# Shaping a minibinder for a Rhodococcus luciferase-like protein

The surface this binder covers is part helix and part loop, with arginines and other polar side chains lying beside aromatic rings and prolines. It belongs to a luciferase-like domain-containing protein from Rhodococcus, and a 72-residue minibinder lays its strands across it.

Target sequence: MSRHSVVGLHLDAAVVTHVLDPRQQARREEFGRSIDASGIDFLVLGGDRVDAGESSHTAIDATVAATVLARHTSAVGLVVACAVGRDHPFNLARRLGSLDHGSRGRAGWLVETPDRPAGSWATADPVDIAVDAVSVVRKLWESWPSDSIVDDAERGIFADSERIVHIDHSGIFSVSGPLNVPEPPQRKPPVFWRPATAAEQVAARRTADTVILPDEESVRRYRAHFDADAARDQVVLIDRQWTHGSAPPATGADGVIIRGFTAPDLPAVLDAVRREPNLHDPRRTLRDRLGLQAAETVLSGGRSAFPVS

Starting binder sequence: MHRIYRFSTKNYRIFVFLMRFEDYLGRPYRQIDFTIFLKDPDGNPDNDEYIGDISLFIYDDEIKIEIILVKN

Here is the predicted structure of the unmutated complex.
């Protein structure tokens, strides 16, 4: 059966700053209630490819914003846009994993290609850097398995630390792990990608759980080129701009992300996207809202990070 | 070099991770992470709860601290 159409909102930095204004305590509480009541599937936070020069002193870090919103919402997904070149993949995995724990499975990651790589990866193709980072992050999310606590817990430590393993990744990044955060509730928070080029589309086809394209024609071309691969379950969304009280309808995709609205637009946006009531279930993950299958295992064994003793 | 230690206090179990990275400008830094579990008050380790982490980012000329709490 076809999946229910997915709706997300991408909040610009000014909207986030308005909603989370510390002088306006009731505003964030009302926003949280309104978001959950609207039935939308997720929020996207963060300034995509952020130059250091355009990160104003009024902008709130996307991960911080998502963490605050997790406390004021119970159902909506929280997708954080992060550029790989700005943060090491270990720290991306850590922050997103902790967000997933704190939100009980509502975290997601919008991947951005690096805009100015330096250091040990400065000569690599930005698309290859992003692909390698996603591989690292997914391995790290498994390095402290959720099932490491099972059969011997009655005799010892709640966590079986012998099952915490190195990932020993050798690619553009060299990362041994393990991650310092236990496996996220979703196992793998969904990865989103907004590809800007044909090369990015090829990479996103192999890498992302959700791909975001600018219009129906782009979706048709993407699907015609890649739909022969029946083994990969991927959600395809259309990016839509909000203009003067509306966003154009979309067809031919699995859903839409609406962006470009201002804080004063929020009541109109939420009214326009209001969906039939869902039965609220706080255990429903972002993977569930997207209709994604259970996350695949990507590690095959590993070297224990703790000696037996 | 990634080194991992574990220890307990009366009420907490703590894992410590010692790591080295480069930032996006190619600057090396050391990172120390403390992953913190609250021990079950009845002593059942199956009920220990991951409650958050503390990260130190140590550069030659500064130290940055990040604290993440995960609570229901």
């Amino acid at each position: 059966m076809s999946r229910h159409s997915v709706v997300g909102l991408h909040l610009d930095a000014a909207v986030v700053t308005h909603v989370l204004d510390p002088r306006q305590q009731a505003r964030r509480e009302e926003f949280g209630r309104s978001i959950d009541a609207s039935g939308i599937d997720f929020l996207v936070l963060g300034g995509d490819r952020v130059d250091a020069g355009e990160s104003s002193h009024t902008a709130i870090d996307a991960t911080v914003a998502a963490t605050v919103l997790a406390r004021h919402t119970s159902a909506v997904g929280l997708v954080v846009a992060c550029a790989v070149g700005r943060d090491h993949p270990f720290n991306l995995a850590r922050r997103l994993g902790s967000l997933d724990h704190g939100s009980r499975g509502r975290a997601g990651w919008l991947v951005e290609t690096p805009d100015r790589p330096a250091g040990s990866w400065a000569t690599a193709d930005p698309v290859d850097i992003a692909v390698d980072a996603v591989s690292v992050v997914r391995k790290l999310w498994e390095s402290w398995p959720s099932d490491s606590i099972v059969d011997d817990a009655e005799r010892g430590i709640f966590a079986d630390s012998e099952r915490i393993v190195h990932i020993d990744h050798s690619g553009i990044f060299s990362v041994s792990g393990p991650l310092n955060v236990p496996e996220p509730p979703q196992r793998k928070p969904p990865v989103f990608w907004r590809p800007a080029t044909a090369a990015e589309q090829v990479a996103a086809r192999r890498t992302a759980d959700t791909v975001i394209l600018p219009d129906e024609e782009s979706v048709r071309r993407y699907r015609a080129h890649f739909d022969a691969d029946a083994a990969r379950d991927q959600v395809v969304l259309i990016d839509r701009q909000w203009t003067h009280g509306s966003a154009p309808p979309a067809t031919g995709a699995d859903g839409v992300i609406i962006r470009g609205f201002t804080a004063p637009d929020l009541p109109a946006v939420l009214d326009a996207v209001r969906r039939e009531p869902n039965l609220h279930d706080p255990r429903r993950t972002l993977r569930d809202r997207l209709g994604l299958q259970a996350a695949e295992t990507v590690l095959s064994g590993g070297r224990s990070a703790f000696p037996v003793s | 070099m990634h080194r991992i230690y574990r220890f307990s206090t009366k009420n907490y179990r703590i894992f410590v991770f010692l790591m080295r990275f480069e930032d996006y400008l190619g600057r090396p830094y050391r990172q120390i992470d403390f992953t913190i579990f609250l021990k079950d008050p009845d002593g059942n380790p199956d009920n220990d709860e991951y409650i958050g982490d503390i990260s130190l980012f140590i550069y030659d000329d500064e130290i940055k601290i990040e604290i993440i709490l995960v609570k229901n």

Every structure and every change in binding described here comes from computation rather than measurement. Each candidate is made from the best design so far, the incumbent, and compared with it.

## 1. Aspartate 48 to phenylalanine

What happens when a charge on the binder's fourth strand gives way to an aromatic ring? Predicted affinity increases, and this candidate becomes the incumbent. Asp48 rests against the target's Phe158, whereas Phe48 lies against its Ile149, and binder Ile68 gains contact with target Arg95. A nonpolar ring probably suits this hydrophobic patch better than a carboxylate, which is costly to strip of water.

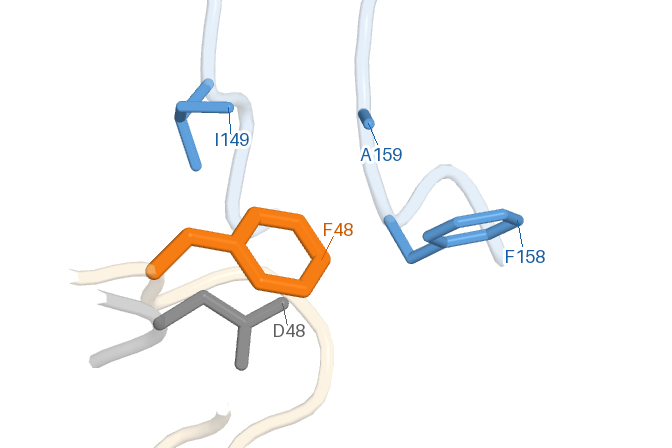
Aspartate 48 to phenylalanine, with the old side chain gray, the new one orange, and target Ile149, Phe158 and Ala159 blue. Each close-up shows one of several predicted models, with close polar atoms joined by dashes; a bond that most other predictions lack is treated as absent in the text.

## 2. Serine 8 to leucine

Does a larger, nonpolar side chain help on the first strand? Predicted binding is about the same, so the incumbent stays. Ser8 has no consistent partner, and Leu8 reaches target Phe158, but binder Phe48 loses target Ile149. The gain and the loss may cancel.

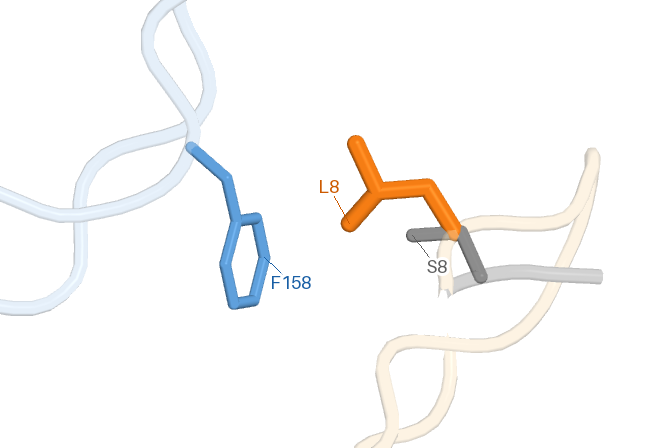
Serine 8 to leucine, beside target Phe158.

## 3. Phenylalanine 15 to methionine, glycine 26 to glutamine

How does the binder fare with a flexible chain at 15 and an amide at 26? Predicted affinity decreases sharply, and neither edit is kept. Met15 meets target Trp144 and Phe306, as Phe15 does. Gln26 leans on target Ser120, where Gly26 only grazes target Gly119. These contacts do not explain the drop, though a flat ring may fit better among aromatics, or the backbone may need glycine's freedom.

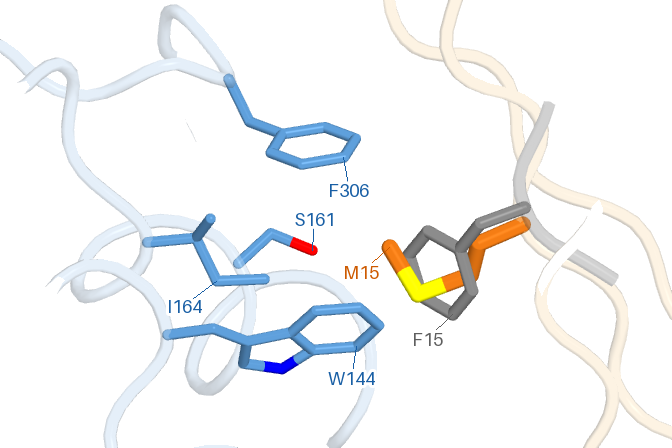
Phenylalanine 15 to methionine, with target Trp144, Ser161, Ile164 and Phe306.

## 4. Arginine 6 to tyrosine, tyrosine 24 to glutamine

What if the first strand gains a tyrosine while a loop gives one up? The pair is predicted to diminish binding and is set aside. Arg6 hydrogen-bonds to target Ser161 and lies along target Phe306, while Tyr6 holds neither. Gln24 keeps Tyr24's contact with target Arg86 and adds Gly85, but lacks its backbone hydrogen bond to target Gly119. Either edit could be responsible.

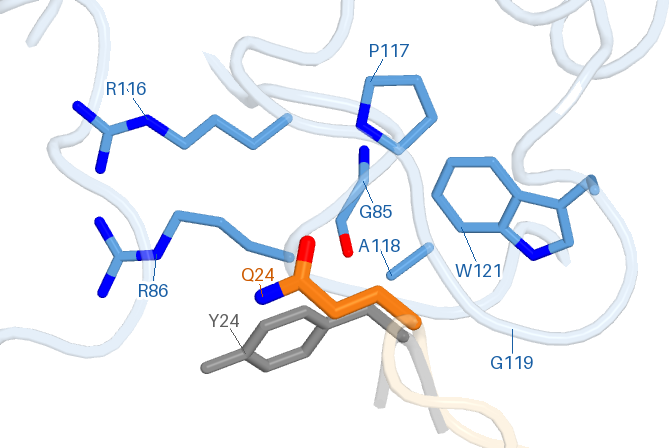
Tyrosine 24 to glutamine, among target residues including Gly85, Arg86 and Gly119.

## 5. Asparagine 72 to serine

Does shortening the binder's terminal side chain matter? The edit is predicted to be harmless but no help, and the incumbent stands. Neither residue engages the target consistently, which likely explains the indifference.

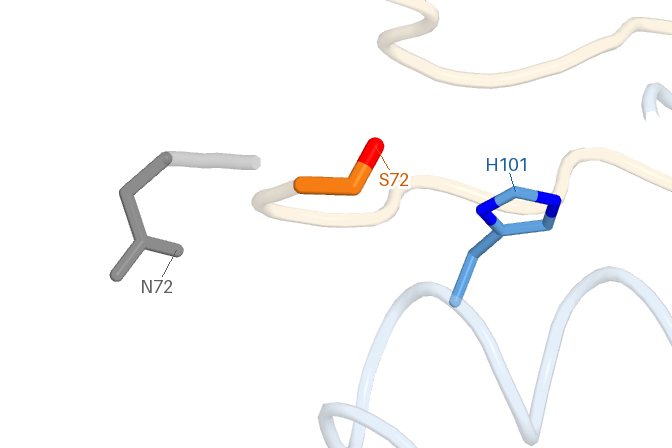
Asparagine 72 to serine near target His101, with the old binder overlaid on the new pose.

## 6. Aspartate 46 to alanine, glutamate 66 to glycine

What follows from removing these acidic side chains? Predicted affinity is essentially unchanged, and the incumbent remains. Ala46 gives up only a faint brush with target Ile149, Val150 and Asp151. Gly66, however, forfeits salt bridges from the fifth strand to target Arg94 and Arg95, and binder Asp53 and Ser55 lose hydrogen bonds to target Ser98 and Arg94. Perhaps competition from water makes these polar links worth little, or one edit offsets the other.

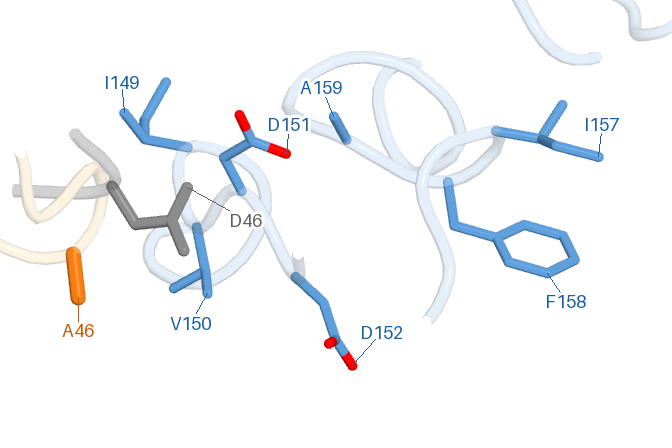
Aspartate 46 to alanine, with target residues including Ile149, Val150, Asp151 and Asp152.

## 7. Phenylalanine 17 to histidine, aspartate 46 to arginine

What comes of a more polar ring on the second strand and a reversed charge in a loop? This candidate outperforms the incumbent in silico, so both edits are carried forward alongside Phe48. His17 keeps Phe17's partners, target Trp144 and Asn180, while Arg46 settles against target Val150, which Asp46 only skims.

Elsewhere, binder His2 gains target Phe90, binder Phe15 gains target Ile149, and binder Ser8 hydrogen-bonds to target Asp151, although binder Thr35 leaves target Trp144. A positive charge plausibly suits the target loop bearing Asp151 and Asp152, but the credit cannot be assigned to either edit alone.

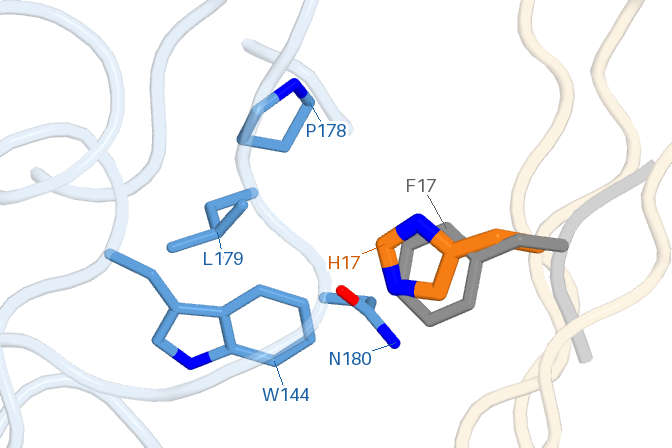
Phenylalanine 17 to histidine, with target Trp144, Pro178, Leu179 and Asn180.

## 8. Histidine 2 to methionine, serine 8 to leucine

Is the start of the binder chain better off more hydrophobic? The pair is predicted to be harmful and is dropped. Met2 still covers target Phe90, Gly177 and Pro178, but loses histidine's hydrogen bond to the Gly177 backbone. Leu8 trades serine's bond to target Asp151 for contact with Phe158, and nearby polar links rearrange. Leucine's neutrality in candidate 2 does not clear it here, because Ser8 now has a bond to lose.

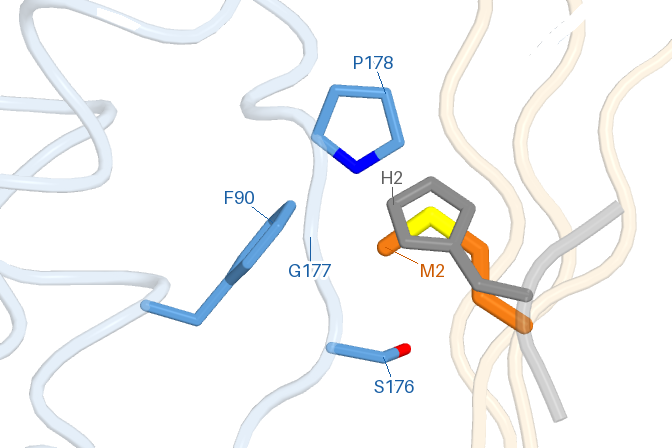
Histidine 2 to methionine, with target Phe90, Ser176, Gly177 and Pro178.

## 9. Histidine 17 to tryptophan

What does a bigger ring do at binder position 17? Predicted affinity decreases, so histidine stays. Trp17 retains target Trp144 and Asn180, adds Pro178 and Leu179, and hydrogen-bonds to the Pro178 backbone. Yet binder His2 loses its packing against target Phe90, Gly177 and Pro178. The bulky ring seems to win its contacts at a neighbor's expense.

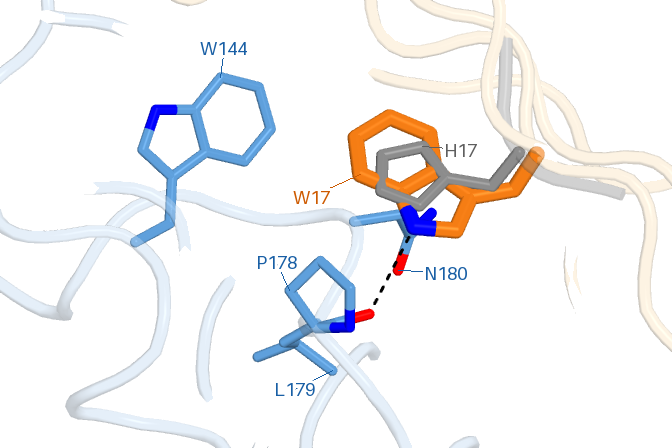
Histidine 17 to tryptophan, beside target Trp144, Pro178, Leu179 and Asn180.

## 10. Arginine 6 to leucine, phenylalanine 21 to serine

How do shorter side chains serve on the first and second strands? They are predicted to diminish binding greatly, and the incumbent holds. Leu6 scarcely reaches Arg6's partner, target Phe306. Phe21 sits against target His88 and Phe90, whereas Ser21 only brushes His88. Lost packing against these rings is a likely cause, though binder Ser8 and Arg13 also lose hydrogen bonds, and the edits' shares are unknown.

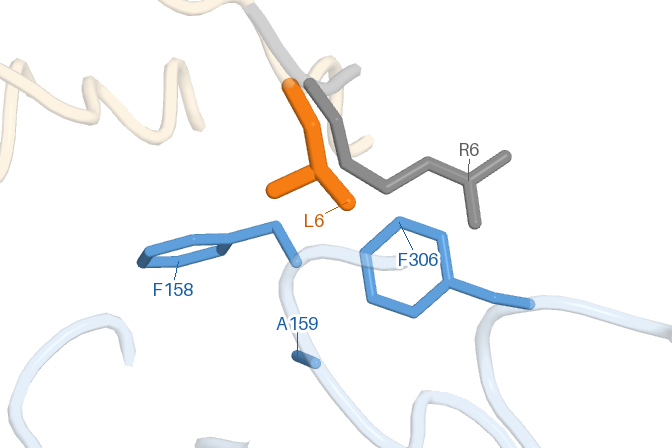
Arginine 6 to leucine, with target Phe158, Ala159 and Phe306.

## 11. Phenylalanine 15 to alanine, glutamine 31 to glutamate

What is the net effect of trimming a ring and adding a charge? The candidate underperforms badly in silico and is discarded. Phe15 nestles among target Trp144, Ile149 and Phe306, while Ala15 merely grazes Trp144 and Phe158. On the third strand, Glu31 keeps glutamine's hydrogen bond to target Asn91 and adds a salt bridge to Arg94. The missing ring probably costs more than any benefit from that bridge.

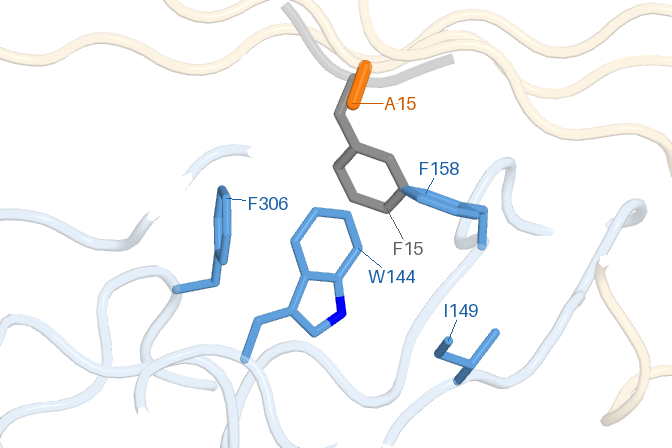
Phenylalanine 15 to alanine, with target Trp144, Ile149, Phe158 and Phe306.

## 12. Arginine 30 to aspartate

Does reversing a charge on the third strand register? Predicted affinity holds about level, and the edit is not adopted. Neither side chain has a lasting target partner. Binder Ser8 and Arg13 lose their hydrogen bonds to target Asp151 and Phe158, which suggests that those bonds contribute little.

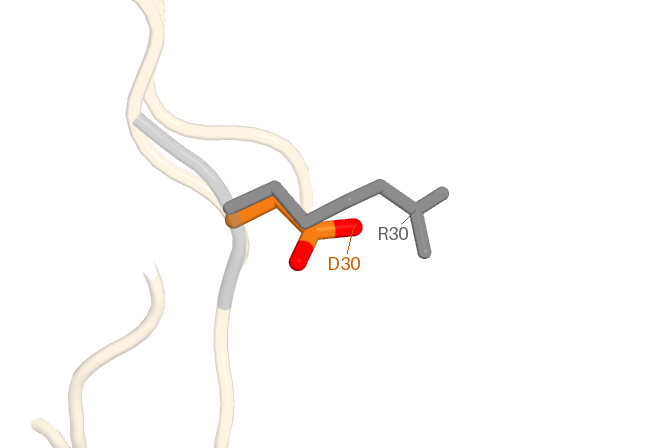
Arginine 30 to aspartate, with no target residue close enough to draw.

## 13. Tyrosine 50 to glutamate, phenylalanine 57 to leucine

What happens when the fourth strand exchanges these aromatics for an acid and a branched chain? Together they are predicted to be harmful, so the incumbent stays. Tyr50 hydrogen-bonds to target Ser98 and fits against His101, Val181 and Pro182, all of which Glu50 abandons. Leu57 hardly reaches Phe57's partner, target Asn91. The tyrosine looks like the larger loss, but no candidate isolates it.

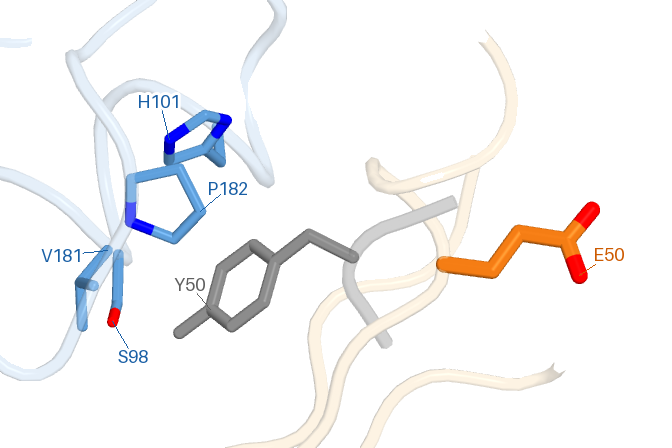
Tyrosine 50 to glutamate, with target Ser98, His101, Val181 and Pro182.

## 14. Phenylalanine 15 to tryptophan, leucine 25 to isoleucine

How does a larger aromatic at 15 perform alongside a rebranched loop residue? Predicted affinity decreases steeply, and neither edit survives. Ile25, like leucine, only skims target Ala118, so suspicion falls on Trp15. It keeps target Trp144 and Phe306 but swaps Ile149 for Ile164, while binder His17 and Phe37 lose target Trp144 and Ile149, respectively. The extra bulk may unsettle the surrounding cluster.

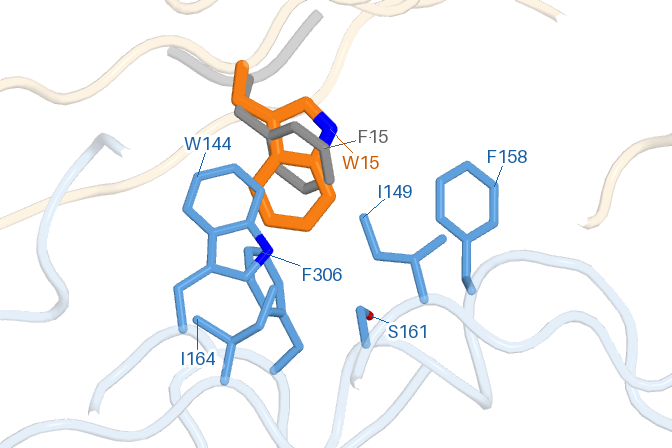
Phenylalanine 15 to tryptophan, among target residues including Trp144, Ile149, Ile164 and Phe306.

## What the predictions favor

The best design is candidate 7, which far outperforms the start in silico and has a confidently predicted interface. It carries phenylalanine 17 to histidine, aspartate 46 to arginine and aspartate 48 to phenylalanine.

Final binder sequence: MHRIYRFSTKNYRIFVHLMRFEDYLGRPYRQIDFTIFLKDPDGNPRNFEYIGDISLFIYDDEIKIEIILVKN

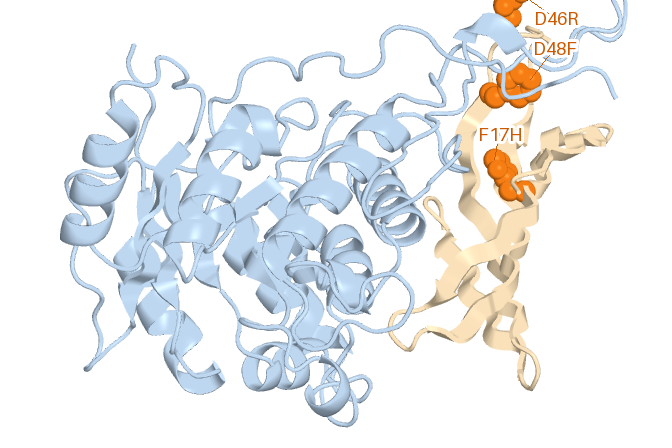
The whole final complex, with the target pale blue, the binder pale orange, and side chains that differ from the start as orange spheres.

The predictions favor well-sized rings on the target's hydrophobic patches. The clearest case is binder Phe48 against target Ile149. Paired edits also point to keeping Phe15 by target Trp144 and Phe306, Phe21 by target His88 and Phe90, Tyr50 by target Ser98 and His101, and the long Arg6 along target Phe306. Binder His17 and Arg46 are favored as a pair, placing a compact polar ring near target Asn180 and a positive charge beside an acidic loop.

Binder positions 30 and 72 appear tolerant, and even the salt bridges from Glu66 may be dispensable. The predictions argue against tryptophan at 17, against either shrinking or enlarging Phe15, and against adding a contact that costs neighboring residues their own.